# A minibinder against a Sphingomonadaceae DUF5063 protein

The starting design is a 78-residue minibinder that lays its N-terminus along a strand of the target and its small sheet against neighbouring helices. The target is a DUF5063 domain-containing protein from Sphingomonadaceae. Nothing here was measured: the structures and all effects on binding are computed.

Target: MPPPNISAAQRFVDLVTKEKNPSIAMLARRLDELALSYHDTPPGDPDESDERPTHEDRVKYADIGSRFPDLGYYGSADPKGVPGEAIVGDAIDDIMDIANDLKEVLWRFDKFGPNDAHWYFRFLYQMHWGEHLRDLARYLYSRLRVEDEP

Starting design: MRISAKKKPFALPGDPFFYLVDRYKESVDSPLLYGKVYRIDPKKGPYSIDEIYRFEVPPSDDPDVLLERAIEIVEANR

Here is the predicted structure of the unmutated complex.
Amino acid sequence: MPPPNISAAQRFVDLVTKEKNPSIAMLARRLDELALSYHDTPPGDPDESDERPTHEDRVKYADIGSRFPDLGYYGSADPKGVPGEAIVGDAIDDIMDIANDLKEVLWRFDKFGPNDAHWYFRFLYQMHWGEHLRDLARYLYSRLRVEDEP
Amino acid sequence: MRISAKKKPFALPGDPFFYLVDRYKESVDSPLLYGKVYRIDPKKGPYSIDEIYRFEVPPSDDPDVLLERAIEIVEANR
């Protein structure tokens, strides 16, 4: 069986690239699965190989935009910034960036195995996709809460 | 309201380092925008990060232009 983080990564990528009618409720669920899996992922250790995937297979902004036409820009804030200063988040960019990072994790899992993939998953969470996930998840919560109101 | 400026990671075949590119202002009030490239040596740990290049930010809303330019610079200077 694949590790929980690899399974969660695959489910997220499949949702945003393959699912015919992805819902924002399922998107929010996949983000929660990823966040939980991060806490259970061992530190790992990077493989010494310098082999890397090509950029030809990257998920494109326009493709994500077409799959999630009701998502777009949203108001956000930098917790380390000036209180009250708003910033603009971009849900399509969030999805694309998370998906591309996780595709590289999946490539490394297949190529180098779990020890390296765990390291890379945690590394990119801390450096990149984690912030996208947290901003996007907060936005989706706001969308879903309004949609569920009586 | 300001636009979020999140970093973009990349790695290159045949290169043991990992890289991040970011859009950056010298200060909150500066009119100048840069692309900045950071290099990470995985042998020194995931937080061993050095700024290695700066370049003008291209006039584009496409985030892939920033990444493509950063890749070009790293490849040209190795």

## The central sheet and the N-terminal tail

The first variant combines Phe18Tyr, Leu20Val and Pro42Met. The binder's Phe18 sits among target Arg52, Trp119, Tyr120 and Phe123, while Leu20 meets target Met127 and Pro42 target Trp119. Swap these in and the predicted binding weakens. The model cannot place the binder reliably, so the cause is unclear.

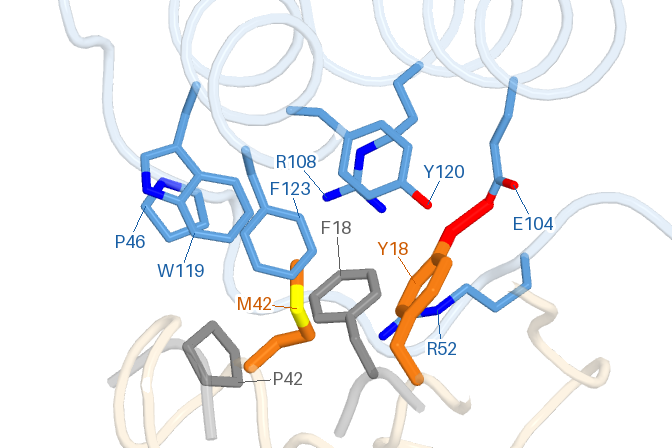
Phe18Tyr and Pro42Met near target Arg52, Trp119, Tyr120 and Phe123, with old side chains gray, new ones orange and target residues blue. The close-ups each come from a single predicted structure, whose polar contacts are dashed; the text follows the consensus of the predictions, so the two can differ.

Arg2Phe removes salt bridges to target Asp78 and Glu85, and Phe17Thr changes a loop residue with no lasting contact. Grafting them onto the starting design loosens its modelled grip. The pose is uncertain, though losing a positive charge beside acids is a plausible cost.

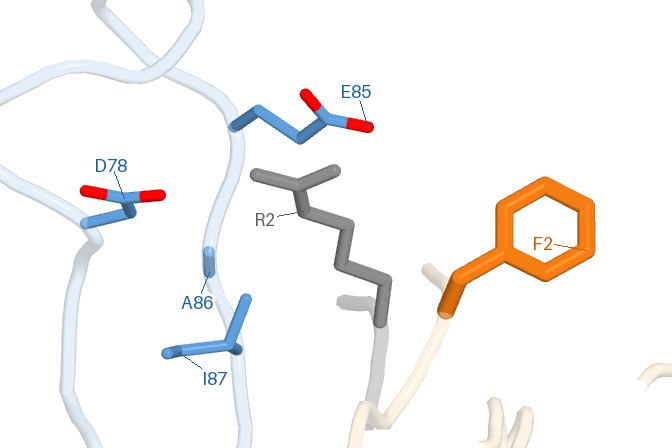
Arg2Phe beside target Asp78, Glu85 and Ile87.

Next come Met1Ser, Phe10Trp and Ala11Leu. Met1 lies along target Ala86 to Val88, Phe10 has no regular partner, and Ala11 rests against target Arg52. This variant is predicted to bind less strongly, with no dependable structure to say why.

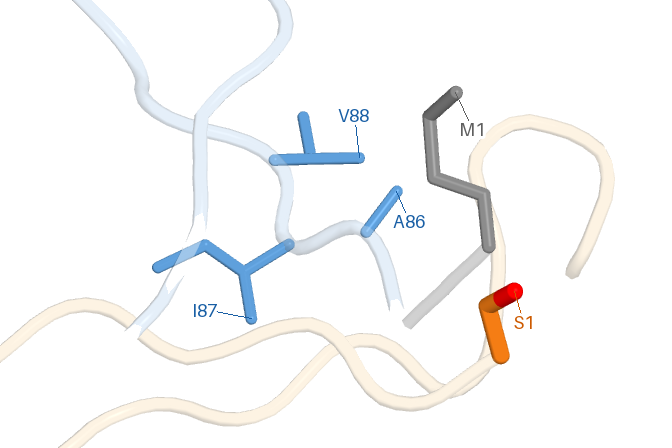
Met1Ser beside target Ala86, Ile87 and Val88.

Arg2Ser shortens the salt-bridging arginine, and Ile3Val trims a residue that grazes target Val88. With these, the binder is expected to be weaker. Its placement is unresolved, but serine cannot offer the acids a countercharge.

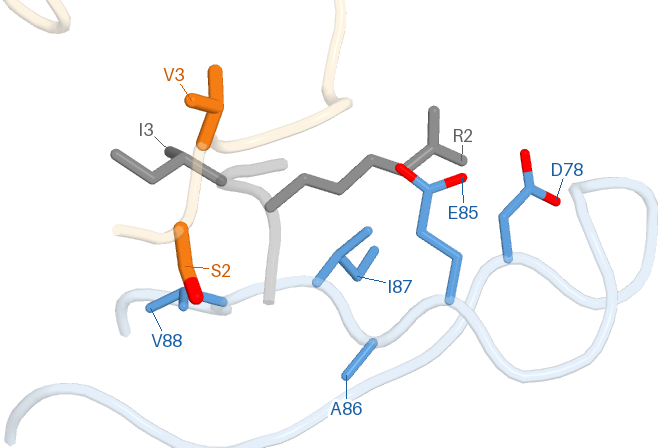
Arg2Ser and Ile3Val near target Asp78, Glu85 and Val88.

Arg2Leu replaces that arginine alongside Leu12Tyr and Pro13Tyr, in a loop where Leu12 brushes target Asp50 and Arg52, and Pro13 leans on the latter. Together they loosen the computed grip. No trustworthy pose emerges to separate lost charge from added bulk.

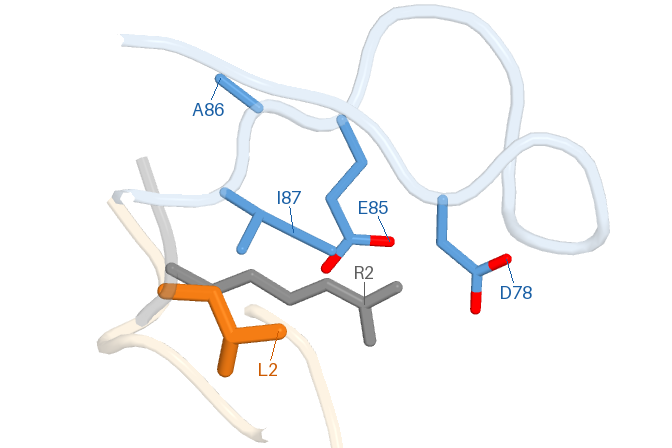
Arg2Leu near target Asp78, Glu85 and Ile87.

Ser4Lys, Pro9Leu and Tyr47Glu follow. Ser4 pairs its backbone with target Val88, Pro9 touches target Leu124 and His128, and Tyr47 has no persistent contact. The variant is predicted to bind more strongly and becomes the best design so far.

The binder shifts, putting Lys4 against target Ile87 and Leu9 against target His128. Pro42 gains a backbone hydrogen bond to target Trp119, while Arg2 loses target Asp78. Leucine may suit the strand better than proline, although no swap is tested alone.

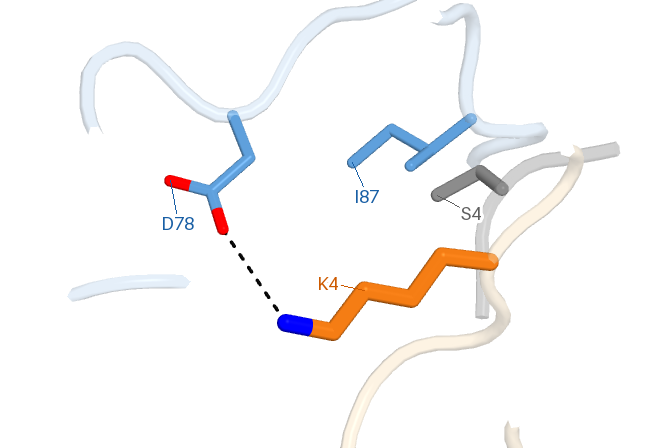
Ser4Lys near target Asp78 and Ile87, with the old binder laid onto the new pose.

## The face against the target's helices

Gly45Leu and Pro46Ser alter a binder loop whose glycine skims target Trp119 and Phe123 and whose proline lies against target Phe123, Gln126 and Met127. Swap them in and predicted affinity falls. Leu45 reaches target Phe123, Ser46 finds no partner, and the binder shifts, losing Pro42's hydrogen bond. Replacing both glycine and proline may reshape the loop.

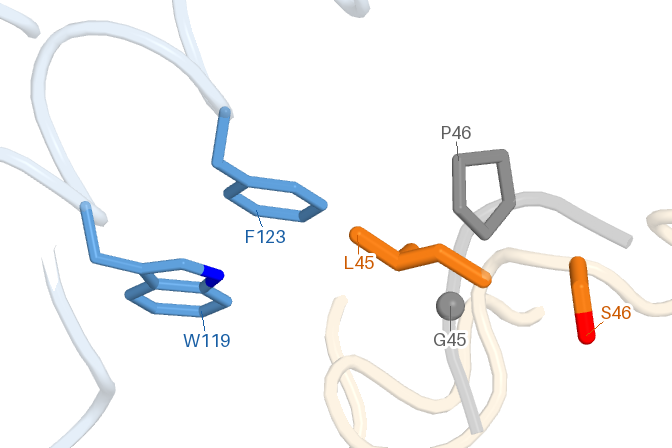
Gly45Leu and Pro46Ser beside target Trp119 and Phe123.

Lys8Ala removes salt bridges to target Asp93 and Asp97, and comes with the same Pro46Ser beside target Met127. Grafting these onto the best design so far greatly loosens its modelled grip. Ala8 only grazes target His128, the pose moves, and Lys6 loses its bridge to target Asp135. Leaving these acids unpaired is probably expensive.

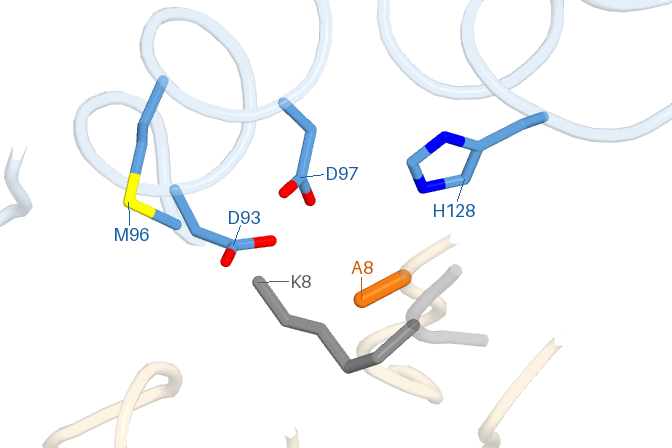
Lys8Ala near target Asp93, Asp97 and His128.

Lys8Arg changes that bridging lysine, Leu9Glu the leucine against target His128, and Phe18Ile the ring now among target Glu104, Tyr120, Phe123 and Leu124. Binding is predicted to be weaker. Arg8 keeps the bridges but approaches target Arg58. Glu9 hydrogen-bonds to target Tyr120 yet sits near target Asp101 and Glu104, and Ile18 retains only target Phe123. Repulsion and poorer packing could both contribute.

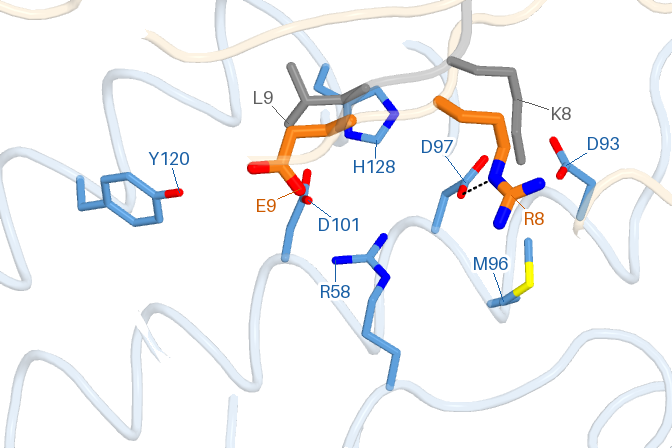
Lys8Arg and Leu9Glu among target Arg58, Asp93, Asp97, Asp101 and Tyr120.

Lys43Trp replaces a lysine that bridges to target Asp50 and hydrogen-bonds to the backbone of target Glu48, while Ile49Trp enlarges a contact with target Met127. The binder ends up weaker in the model. The pose shifts, with Trp49 still at target Met127 and Trp43 touching only target Pro46. That acidic target loop probably prefers a positive charge.

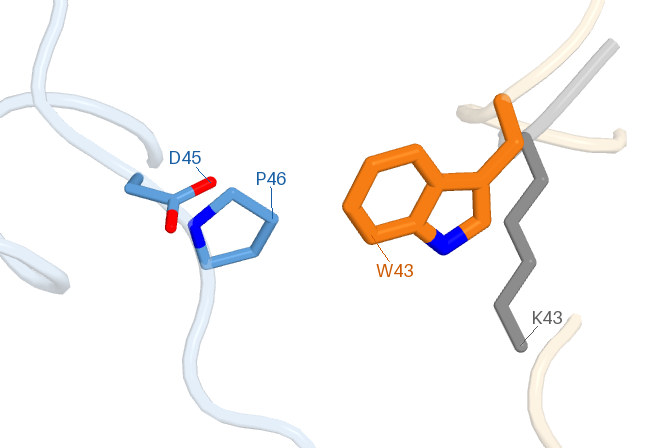
Lys43Trp near target Asp45 and Pro46, with the old binder laid onto the new pose.

Arg2Leu, Phe18Leu and Leu20Ile change, respectively, the bridge to target Glu85, the ring against the helices and a contact with target Met127. They sharply loosen the predicted grip. Ile20 keeps its partner, but Leu2 loses the bridge and Leu18 no longer reaches target Glu104 or Leu124. Like isoleucine, leucine seems too small to stand in for Phe18.

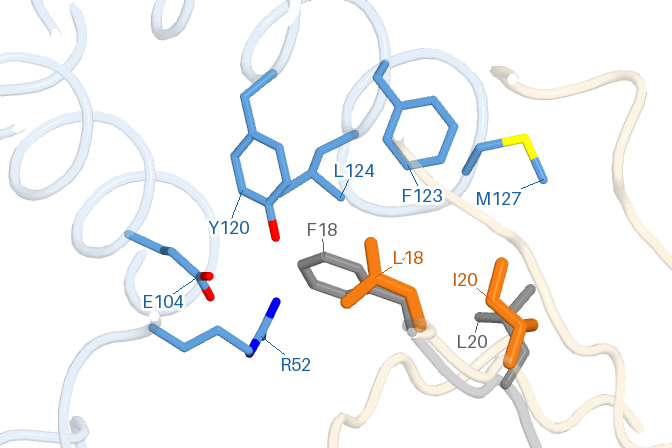
Phe18Leu and Leu20Ile near target Glu104, Tyr120, Phe123, Leu124 and Met127.

Now take Lys7Pro, Pro46Leu and Pro59Val. Lys7 brushes target His128 and His132, the binder's Pro46 lies against target Phe123, Gln126 and Met127, and Pro59 has no regular contact. This variant is expected to bind more strongly, and is carried forward.

Pro7's backbone hydrogen-bonds to those histidines, and Leu46 keeps target Gln126 and Met127. Lys4 gains a salt bridge to target Glu85 and backbone pairing with target Ala86. Proline may hold its loop in a helpful shape, though the credit cannot be divided.

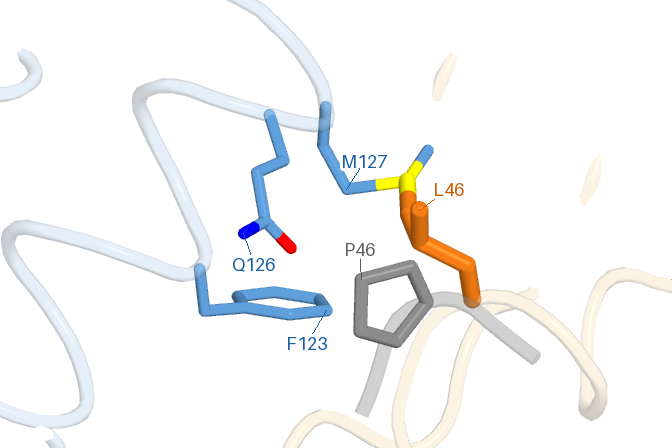
Pro46Leu beside target Phe123, Gln126 and Met127.

Ala11Arg, Leu20Glu and Pro42Lys all introduce charge. Ala11 contacts target Arg52 and His55, Leu20 skims target Met127 and His128, and Pro42 sits against target Trp119, Tyr120 and Phe123. Swap them in and computed binding weakens.

Arg11 bridges to target Glu104 but crowds target Arg52 and Arg108. Lys42 bridges to target Asp50, Glu20 lies against target Met127, and Pro7's hydrogen bonds disappear. The new bridges apparently cannot repay the repulsion and lost contacts.

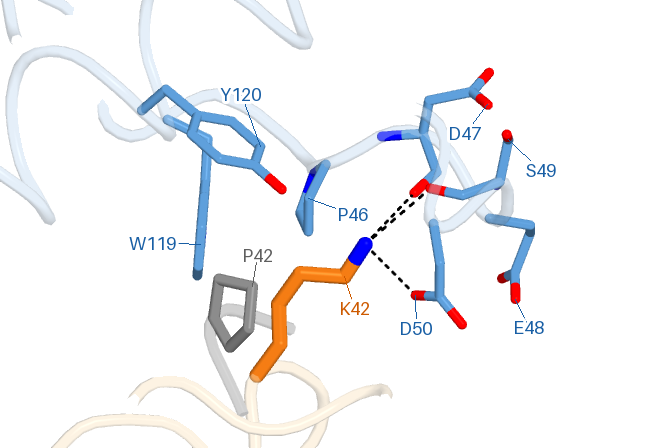
Pro42Lys near target Asp47, Ser49, Asp50 and Trp119.

Ala11Ser adds a hydroxyl beside target Arg52 and His55, and Leu46Asn changes the contact with target Gln126 and Met127. Grafting on this pair improves the modelled grip, giving a new best design so far. Ser11 hydrogen-bonds to target Glu104, while Asn46 hardly meets the target. A small, neutral donor plausibly suits position 11, and close packing at 46 looks dispensable.

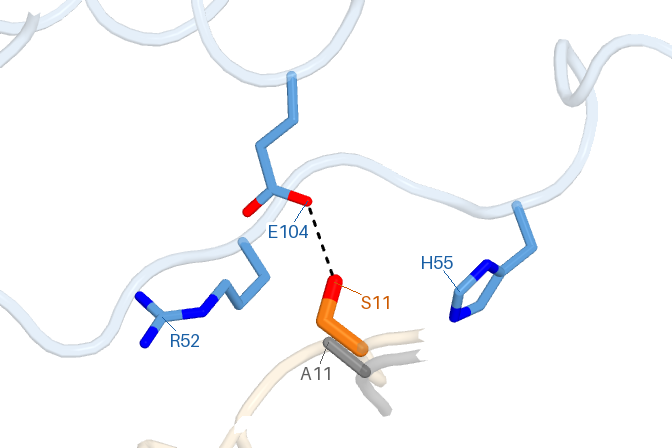
Ala11Ser among target Arg52, His55 and Glu104.

## The N-terminal strand and the flanking loops

Lys4Val replaces the lysine bridging to target Glu85, and Phe10His a residue without a steady partner. The variant is predicted to bind far less strongly. Val4 keeps the backbone pairing with target Ala86 and Val88, but the bridge and Pro7's hydrogen bonds go. The charge probably matters, although Phe10 might also support the binder's fold.

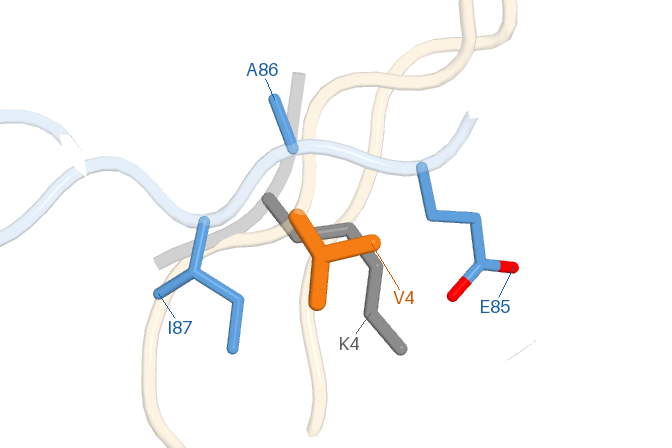
Lys4Val beside target Glu85, Ala86 and Ile87.

Met1Leu, Arg2Tyr and Lys43Trp come together. Met1 touches target Gly84 and Ala86, Arg2 pairs its backbone with the latter, and Lys43 engages the target's acidic loop. The result is a weaker binder by prediction. Leu1 keeps only target Gly84, Tyr2 loses the pairing, and Trp43 lies along target Pro46 to Glu48. That packing seems a poor substitute for lysine's polar bonds.

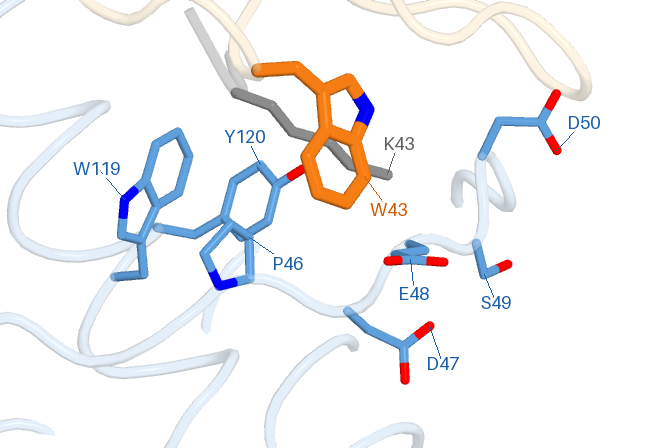
Lys43Trp beside the target loop from Pro46 to Asp50.

Met1Val shortens the residue against target Gly84 and Ala86. It comes with Leu12Pro, where leucine grazes target Arg52 and His55, and Ile71Leu, at a helix position now clear of the target. These loosen the expected grip. Val1 touches target Gly84 and Glu85, Pro12 and Leu71 make no lasting contact, and Pro7 loses target His132. The contacts point to no clear cause.

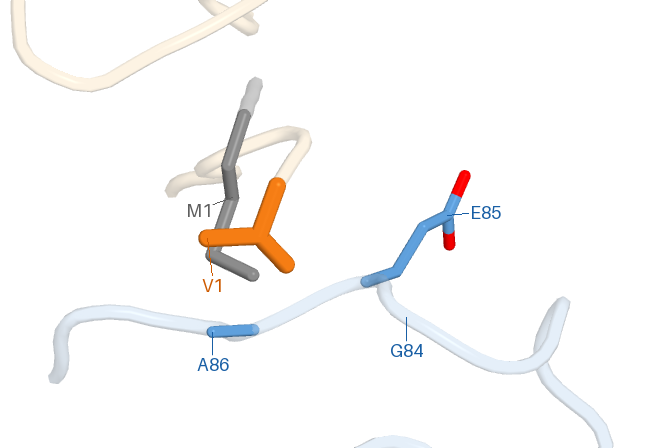
Met1Val beside target Gly84, Glu85 and Ala86.

Ser11Leu removes the hydroxyl bonded to target Glu104. Alongside it are Pro13Thr, where proline skims target Arg52 to His55, and Asp61Phe, where aspartate brushes target Tyr61 and Tyr73. Predicted binding is much weaker, and the model settles on no reliable pose. Every variant with a large residue at 11 has fared worse, suggesting limited room.

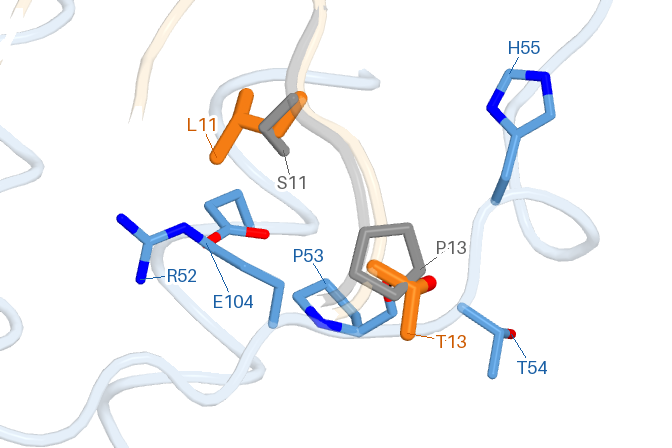
Ser11Leu and Pro13Thr near target Arg52, His55 and Glu104.

Pro7Ile, Lys43Gln and Asp62Met replace the proline bonded to target His128 and His132, the lysine bridging to target Asp50, and an aspartate grazing target Tyr61. With these, the binder ends up far weaker in the model. Its position is uncertain, but a looser loop at 7 and lost charge at 43 are plausible causes.

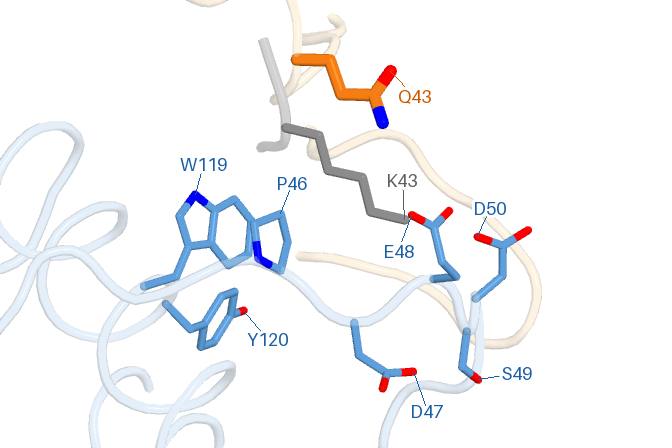
Lys43Gln near target Asp47, Glu48 and Asp50.

## What this target wants

The best design overall carries Ser4Lys, Lys7Pro, Pro9Leu, Ala11Ser, Pro46Asn, Tyr47Glu and Pro59Val. It is predicted to bind far better than the start, with a confidently modelled interface.

Final design: MRIKAKPKLFSLPGDPFFYLVDRYKESVDSPLLYGKVYRIDPKKGNESIDEIYRFEVPVSDDPDVLLERAIEIVEANR

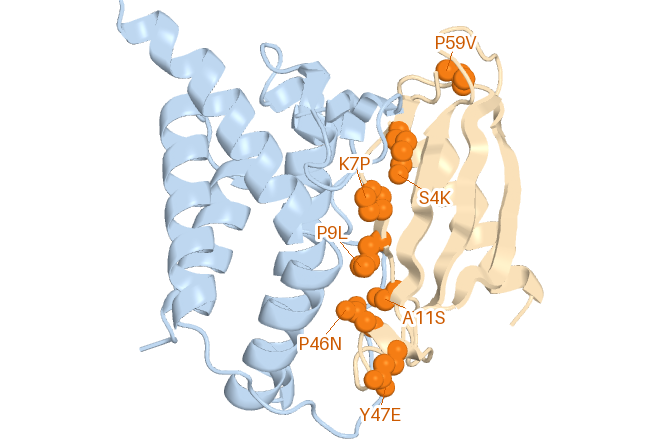
The final complex, with the target pale blue, the binder pale orange and side chains that differ from the start as orange spheres.

The predictions favor lysines facing the target's acids: binder position 4 at Glu85, 6 at Asp94 and Asp135, 8 at Asp93 and Asp97, and 43 at Asp50. They also favor keeping Arg2, with the N-terminal backbone paired to the target's strand.

Against the helices, they favor Phe18 and Pro42 at target Tyr120 and Phe123, Leu9 at target Leu124, and Pro7 presenting its backbone to target His128 and His132. Position 11 does best with a small hydrogen-bond donor for target Glu104.

The changes to avoid are removing those positive charges, shrinking Phe18, putting an acid at 9 and adding bulk at 11. Since the swaps always came in groups, each preference remains an inference.